Biochemist: The target is a putative tRNA (cytidine(34)-2'-O)-methyltransferase, possibly just one domain of it: MPLNVVLVEPEIPQNTGNIARTCVLTGSRLHLVKPLGFSIDEKDVRRAGLDYWPLLDLTVYENLQEFLEKHKGKKFYLATTRANKYYHEVKYEDEAFLIFGKETTGLPQWLIDEYYEDCIRIPMHEKILWRSLNLSNSVAIIVYEALKQLGFPNMR

The starting design is an 85-residue minibinder: MTKKEREKKELEEMKKKLSAMWELFEKIAKPAIKELRAYMKENGLSDEERNFLYAEFLDAVSIFKNAIDEGFAIYHKLKKEYEAQ

Computed backbone of the complex, before any changes:
């Protein structure tokens, strides 16, 4: 059953294109929450997602409130370096919503506060304080851990 | 004031200070990325050049962002411990 990858206000078109590829190749749905730092029609977005864009199951939301209301009661996992639980220590449910923030500032603090028990982080080298993983890498890591736990349905 | 009441007030003050620091950071970072994007578009930079400049900008500001994020992680840990008593 499809995972749901959610990008809240993504800023860099190349990251979204790379994530679209991951979604197509894993059978996952992509959700984009406006405002976007780019137009979906921009050359950079189309080029980054090139061969995968037509195959993508994509939904676009006008704002975060719309997304949350439409998916009330669904199981959310919020990726943030403000979390204390590691991504591999939680159990992923089928059709989970894996939620990621914008490249510069991540998820809004009010969302983290409200869903703190659902927040997860990826461990990174303890002495590398000036860098975090690229957004598209973070998505791939968490998607594949969830898929591993779910047995890689329909995948070879 | 009880120990538990004092701890709650300390947690609220910690969050208030972290939130103020974060608000200041956002006030600087958001306009800076918009200006960088506009510059790259006006000057016809290649995809590779734009990706490099985005990465350099994020690296340049990330030390402050990460310090604040870790502060919030610590705050949430302490808040959870407080609630568990």
């Amino acid at each position: 059953m499809p995972l749901n990858v959610v990008l809240v206000e993504p800023e860099i078109p190349q990251n979204t294109g790379n994530i679209a590829r991951t979604c197509v190749l894993t059978g996952s749905r992509l959700h984009l929450v406006k405002p976007l730092g780019f137009s979906i029609d921009e050359k950079d977005v189309r080029r980054a997602g090139l061969d995968y864009w037509p195959l993508l199951d994509l939904t676009v939301y006008e704002n975060l409130q719309e997304f949350l209301e439409k998916h009330k009661g669904k199981k959310f996992y919020l990726a943030t370096t403000r979390a204390n639980k590691y991504y591999h220590e939680v159990k992923y449910e089928d059709e989970a919503f894996l939620i990621f923030g914008k490249e510069t500032t991540g998820l809004p603090q009010w969302l983290i506060d409200e869903y703190y028990e659902d927040c997860i982080r990826i461990p990174m080298h303890e002495k590398i304080l000036w860098r975090s993983l690229n957004l598209s890498n973070s998505v791939a890591i968490i998607v594949y851990e969830a898929l591993k736990q779910l047995g890689f349905p329909n995948m070879r | 004031m009880t120990k538990k009441e004092r701890e709650k007030k300390e947690l609220e003050e910690m969050k208030k200070k972290l939130s103020a620091m974060w608000e200041l950071f956002e006030k600087i970072a958001k306009p800076a990325i918009k200006e960088l994007r506009a510059y790259m578009k006006e000057n016809g930079l290649s995809d590779e050049e734009r990706n490099f400049l985005y990465a350099e900008f994020l690296d340049a500001v990330s030390i402050f962002k990460n310090a604040i994020d870790e502060g919030f992680a610590i705050y949430h840990k302490l808040k959870k411990e407080y609630e568990a008593q």

What does the site look like?

Structural biologist: All structures and binding changes here come from computation, with nothing measured at the bench. The site is largely loops, around target residues Thr81 to Asn84, Lys102 to Gly106 and Leu129 to Ser132, with helical patches at Pro13 and Gln14 and from Gln109 to Glu117. The binder's second helix makes most of the contacts, helped by its first.

Biochemist: What does A73T do in the second helix?

Structural biologist: Predicted binding is weaker. The binder's Ala73 rests against target Arg82, and its backbone hydrogen-bonds to Asn84. The mutant cannot be placed reliably, so its contacts are unknown, but a branched threonine may be too bulky for so close an approach. The starting design remains the running best.

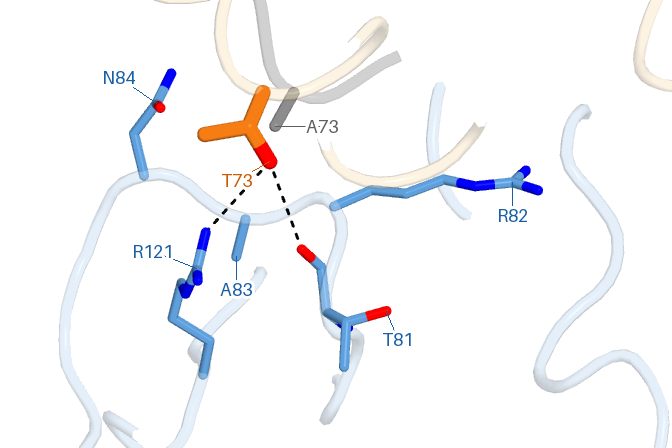
A73T near target Thr81, Arg82, Ala83, Asn84 and Arg121, with the old side chain gray, the new one orange and target residues blue. Throughout, dashed lines are the polar contacts of just the one model drawn; the text counts only contacts that most of the models share.

Biochemist: And E70K, on the same helix?

Structural biologist: It is computed to be unfavorable and is dropped. The binder's Glu70 forms a salt bridge with target Arg121. No trustworthy pose emerges with lysine, which would presumably turn that attraction into repulsion between positive charges.

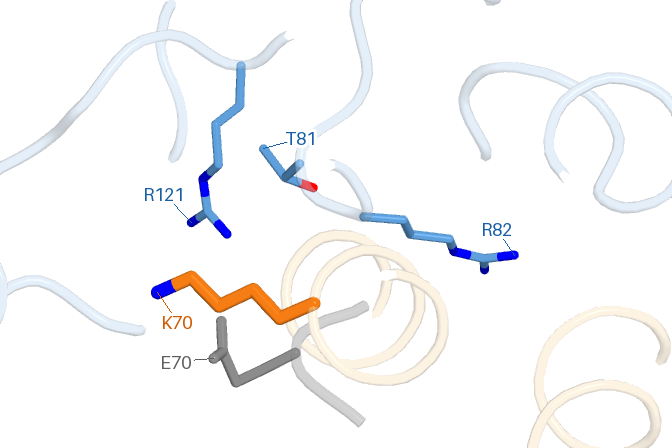
E70K, overlaid on the earlier design's pose, with target Thr81, Arg82 and Arg121.

Biochemist: How does N66W fare?

Structural biologist: Computed binding goes down, so asparagine stays. The binder's Asn66, in the second helix, lies against target Leu129 and hydrogen-bonds to its backbone and to Ser132. The mutant's placement is uncertain. An indole ring probably cannot reproduce what a compact amide does against this loop.

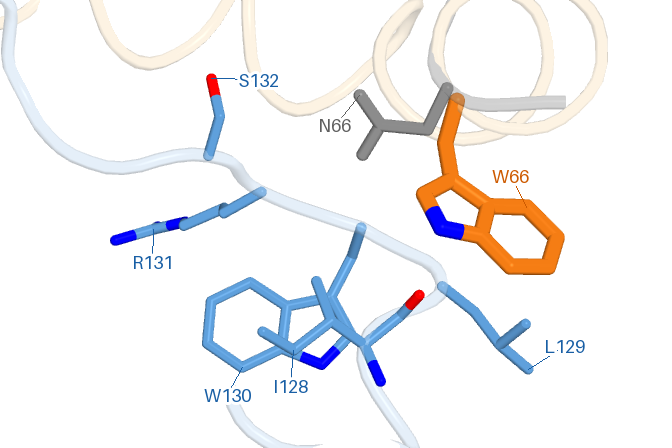
N66W beside target residues Ile128 to Ser132.

Biochemist: What about its neighbor, with K65Y?

Structural biologist: That substitution is predicted to be damaging and is not kept. The binder's Lys65 packs against target Thr104 and Thr105, while the tyrosine mutant has no dependable pose. A slender, flexible chain may follow this loop better than a rigid ring can.

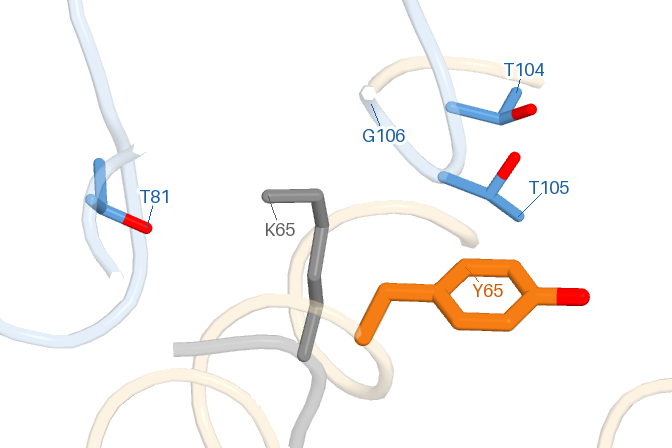
K65Y with target Thr81, Thr104, Thr105 and Gly106.

Biochemist: What happens with H76Y, farther along the second helix?

Structural biologist: Predicted binding is much stronger, and this mutant becomes the running best. The binder's His76 hydrogen-bonds to target Gln109 and touches Asp113 and Tyr116. Tyrosine keeps the Gln109 bond and the Tyr116 contact, adds a hydrogen bond to Asp113 and packs against Ile112. It seems well matched to this mixed helical surface, offering a ring to the nonpolar parts and a hydroxyl to the polar ones.

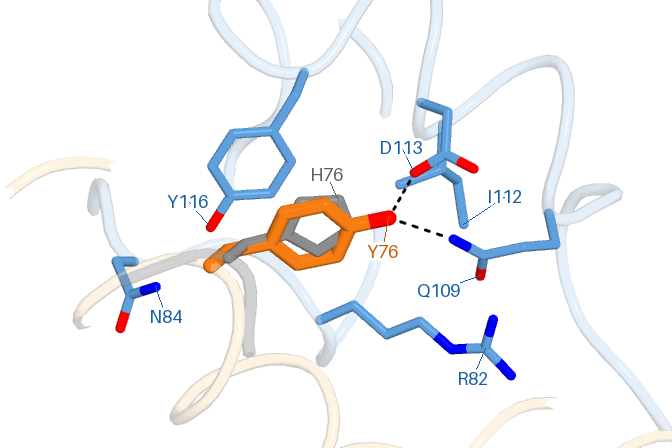
H76Y among target Arg82, Asn84, Gln109, Ile112, Asp113 and Tyr116.

Biochemist: What does F25Y+N51Q do on that background?

Structural biologist: The pair is predicted to be advantageous, and both join Tyr76 in the running best. In the binder's first helix, Phe25 packs against target Thr105. Tyrosine preserves that contact, and its hydroxyl allows a hydrogen bond to the backbone of Thr104. In the second helix, Asn51 hydrogen-bonds to target Gln14, whereas Gln51 simply rests against it. The new backbone bond is an appealing explanation, but neither substitution is tested alone.

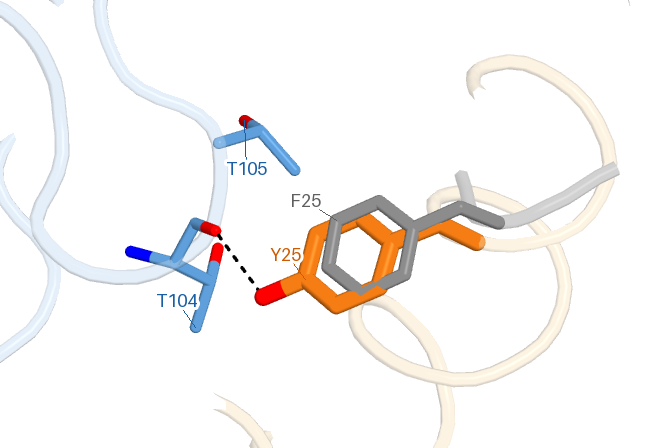
F25Y beside target Thr104 and Thr105.

Biochemist: How about I33V+D47R?

Structural biologist: Computed binding goes down sharply, and both are discarded. Ile33, in the binder's first helix, touches target Glu11 and Thr104, contacts the shorter valine does not hold. Asp47, in the second, sits near the like-charged target Asp44, yet arginine finds no lasting partner. The binder also loses packing from Gln51 to Gln14, Tyr54 to Ile12 and Leu58 to Glu103, although its Lys30 now meets Thr104 and its Asp59 meets Trp130. This end of the interface appears to shift, and either substitution could be responsible.

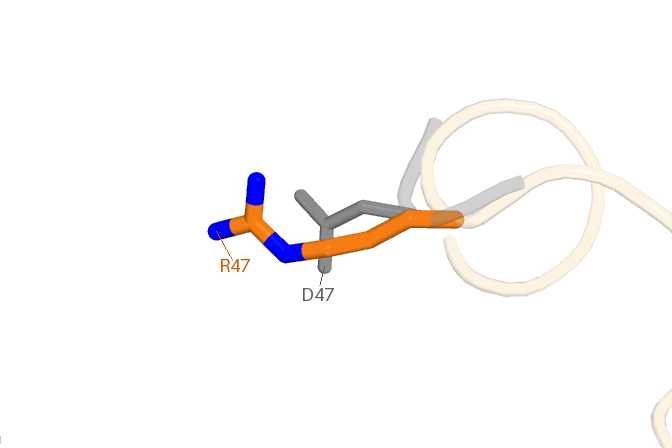
D47R, with the old binder overlaid on the new pose and no target residue close enough to draw.

Biochemist: And K15G, in the first helix?

Structural biologist: It is computed to be unfavorable, so lysine stays. The binder's Lys15 makes a salt bridge with target Asp113, and glycine makes no persistent contact. Losing the charge pair is the likely cost, though glycine also tends to destabilize helices.

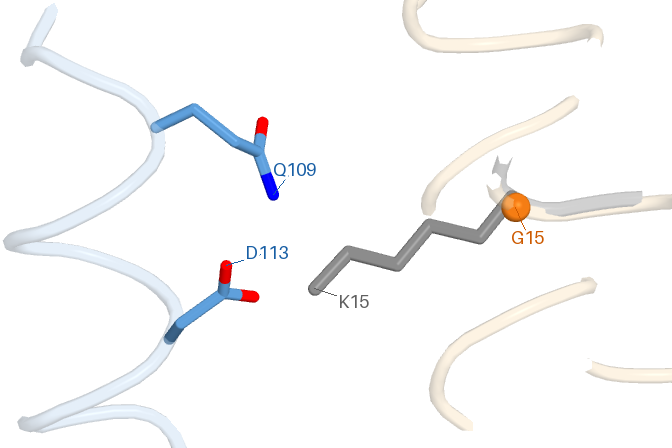
K15G with target Gln109 and Asp113.

Biochemist: What comes of A29H+Y54K?

Structural biologist: Predicted binding is weaker, leaving the running best unchanged. Ala29, in the binder's first helix, has no regular target contact, and histidine only grazes target Thr104 and Thr105. Tyr54, in the second, covers target Ile12 and Pro13, which lysine fails to do. The binder's Ile33, Gln51 and Leu58 also let go of Thr104, Gln14 and Glu103, respectively. Taking a ring off a nonpolar patch is a plausible cause, but the histidine may contribute.

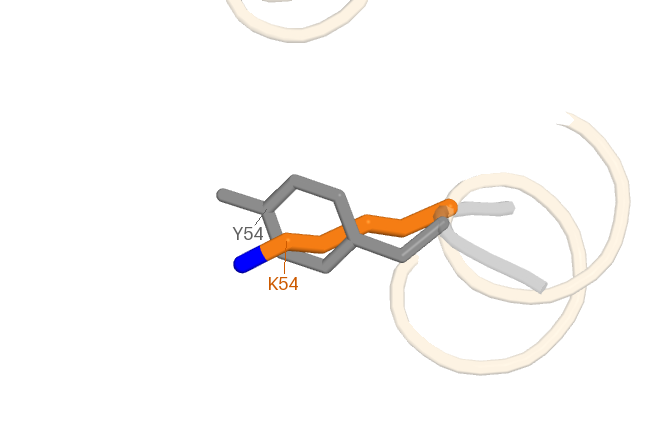
Y54K, with the old binder overlaid on the new pose and no target residue within drawing range.

Biochemist: What is the effect of S62A?

Structural biologist: It is computed to be favorable and is carried into the running best. Ser62, in the binder's second helix, touches target Trp130 and hydrogen-bonds to the backbone of Trp130 and Arg131. Alanine gives up those bonds and packs against both residues. Next door, the binder's Ile63 gains packing and a backbone-to-backbone hydrogen bond with target Leu129. Removing the hydroxyl may let the loop settle more snugly, and alanine suits a helix well.

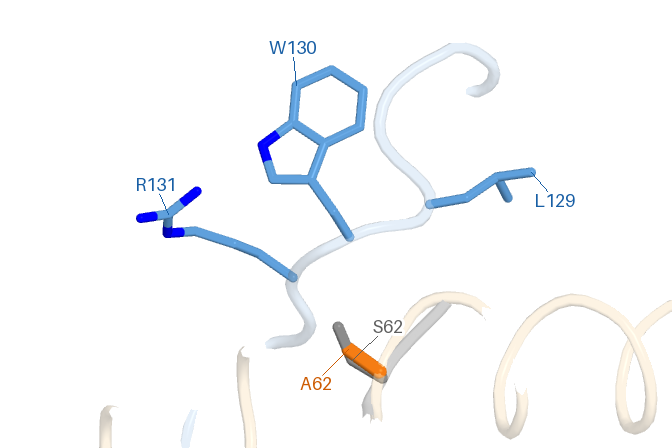
S62A against target Leu129, Trp130 and Arg131.

Biochemist: How does K65Y+K80R behave?

Structural biologist: It is predicted to be severely damaging, and both lysines stay. In the running best, the binder's Lys65 lies along target Thr104 and Thr105, and Lys80, late in the second helix, pairs with target Glu117. The mutant gives no reliable arrangement to inspect. Arginine could in principle keep the salt bridge, and the earlier K65Y result makes tyrosine the likelier culprit, but K80R is not tested separately.

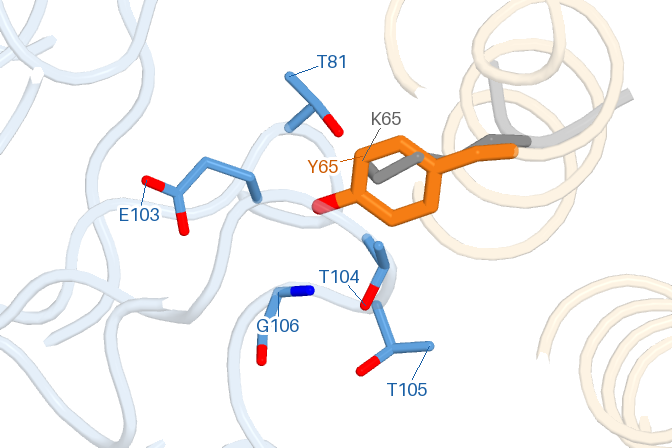
K65Y with target Thr81 and Glu103 to Gly106.

Biochemist: What does A73T do in the current running best?

Structural biologist: Predicted binding is far weaker, so alanine is retained. This time there is a pose, and the binder's Thr73 keeps both the packing on target Arg82 and the backbone bond to Asn84. The changes are distant: the binder's Gln51, Tyr54 and Leu58 lose Gln14, Pro13 and Ile12, respectively, while its Asp59 gains Trp130. The local contacts do not explain the result. Perhaps the extra bulk tilts the helix, which would fit threonine faring poorly on both backgrounds.

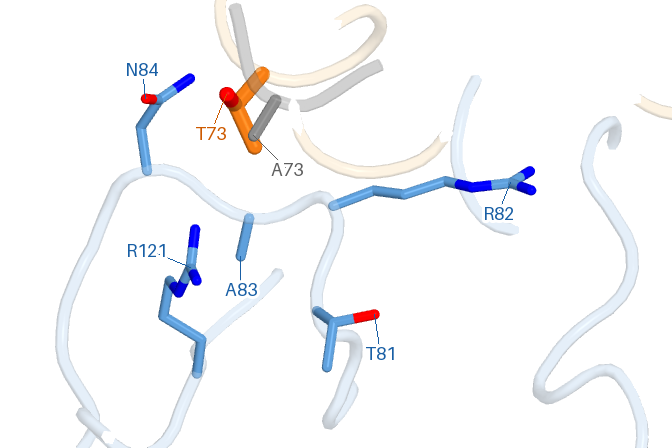
A73T with target Thr81 to Asn84 and Arg121.

Biochemist: And D47S+N66S?

Structural biologist: Computed binding goes down steeply, and neither is kept. The binder's Asp47 only brushes target Gln14, and serine holds no contact there. Asn66 by now hydrogen-bonds to target Ser132 and the backbone of Leu129 and Arg131, whereas Ser66 scarcely reaches Leu129. The binder's Gln51 also loses Gln14 and its Tyr54 loses Ile12 and Pro13, while its Asp59 picks up Trp130. Serine looks too short to sustain the Asn66 network, though D47S may share the blame.

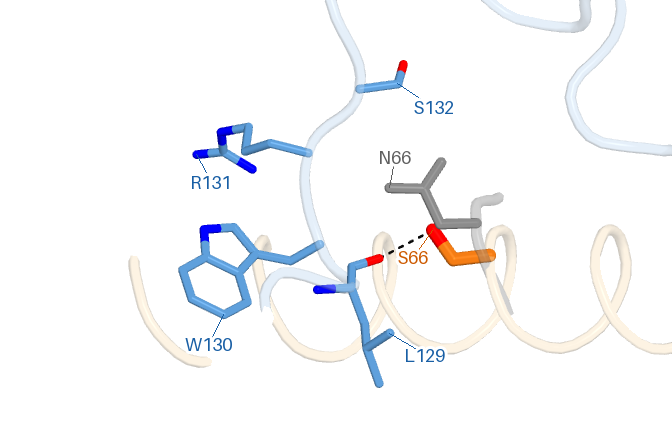
N66S beside target Leu129, Trp130, Arg131 and Ser132.

Biochemist: What about W22E+N66S?

Structural biologist: That combination is computed to be highly unfavorable and is set aside. Trp22, in the binder's first helix, packs against target Arg82 and Thr105, and Asn66 bonds to the loop around target Leu129. The mutant's position is unresolved. Glutamate might pair with Arg82 but lacks the broad indole surface, and serine probably forfeits the hydrogen bonds again. Their separate effects are unknown.

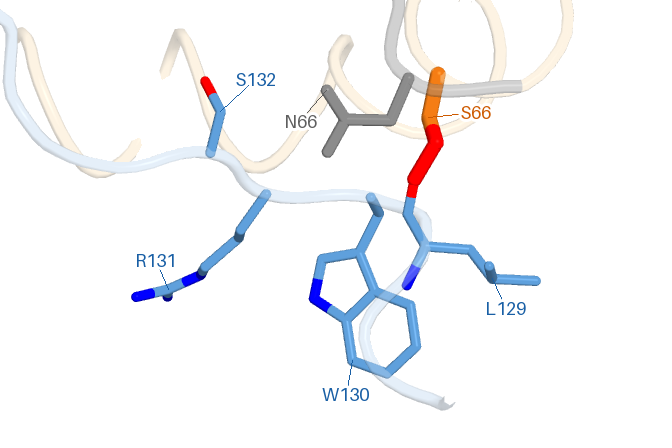
N66S and the target loop from Leu129 to Ser132.

Biochemist: How does A32E turn out?

Structural biologist: Predicted binding is much weaker, and the running best stands. Neither alanine nor glutamate at this first-helix position keeps a contact with the target, yet the binder's Ile33, Gln51 and Tyr54 lose their packing on Thr104, Gln14 and Ile12, respectively. No direct interaction accounts for that. The larger, charged side chain might disturb how the binder's helices sit.

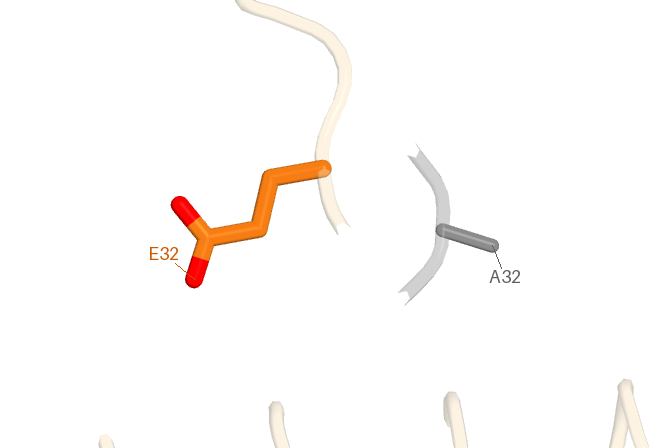
A32E, with no target residue near enough to be shown.

Biochemist: What does E70D+F72Y do?

Structural biologist: It is predicted to be very damaging and is not adopted. In the second helix, the binder's Glu70 pairs with target Arg121, and Phe72 packs against Arg82 and Gln109. The mutant cannot be positioned with any certainty. Aspartate may fall short of Arg121, or the tyrosine hydroxyl may lack room, and the pair cannot distinguish these possibilities.

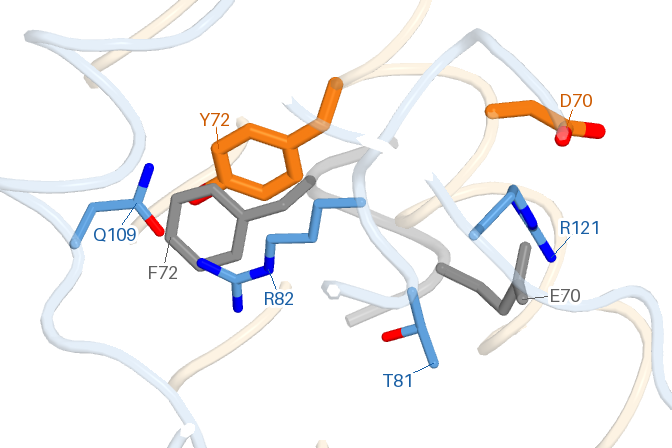
E70D+F72Y with target Thr81, Arg82, Gln109 and Arg121.

Biochemist: Which design is best overall?

Structural biologist: The one carrying F25Y+N51Q+S62A+H76Y. Its interface is modelled with confidence, and its predicted binding is much stronger than the starting design's. Its sequence is: MTKKEREKKELEEMKKKLSAMWELYEKIAKPAIKELRAYMKENGLSDEERQFLYAEFLDAVAIFKNAIDEGFAIYYKLKKEYEAQ

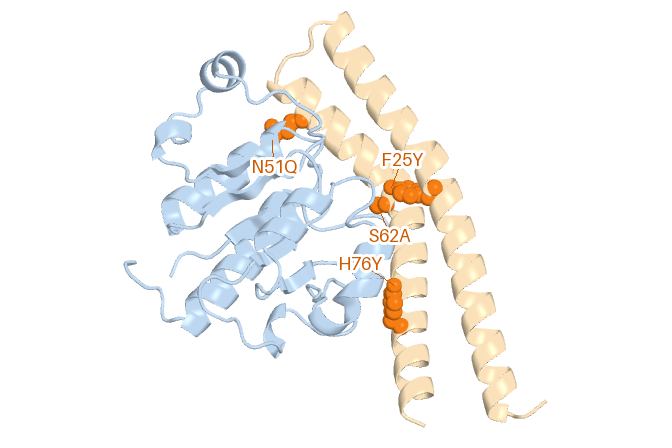
The whole final complex, with the target pale blue, the binder pale orange and side chains that differ from the start as orange spheres.

Biochemist: So what does this target want from a binder?

Structural biologist: The predictions favor tyrosine at binder position 76, where it can both pack and hydrogen-bond against the target helix bearing Gln109, Ile112, Asp113 and Tyr116. They favor small alanines at 62 and 73, close to the target's loops, and asparagine at 66 to bond with the Leu129 to Ser132 stretch. Tyr25 and Gln51 are supported as a pair.

The best model also relies on packing from the binder's Trp22, Ile33, Tyr54, Leu58, Lys65 and Phe72. Its charges complement the target's: binder Lys15 and Lys80 meet Asp113 and Glu117, while binder Asp59, Asp69 and Glu70 meet Arg131, Arg82 and Arg121. Several of these positions are changed only in pairs or not at all, so their individual importance is uncertain.

The predictions argue against threonine at 73, tyrosine at 65, tryptophan at 66, reversing the charge at 70 and glycine at 15. Even a position without target contacts needs care, as glutamate at 32 shows. Mutants with weaker predicted binding repeatedly lose packing around target Ile12, Pro13 and Gln14, so that edge is worth preserving even when a substitution lies far from it.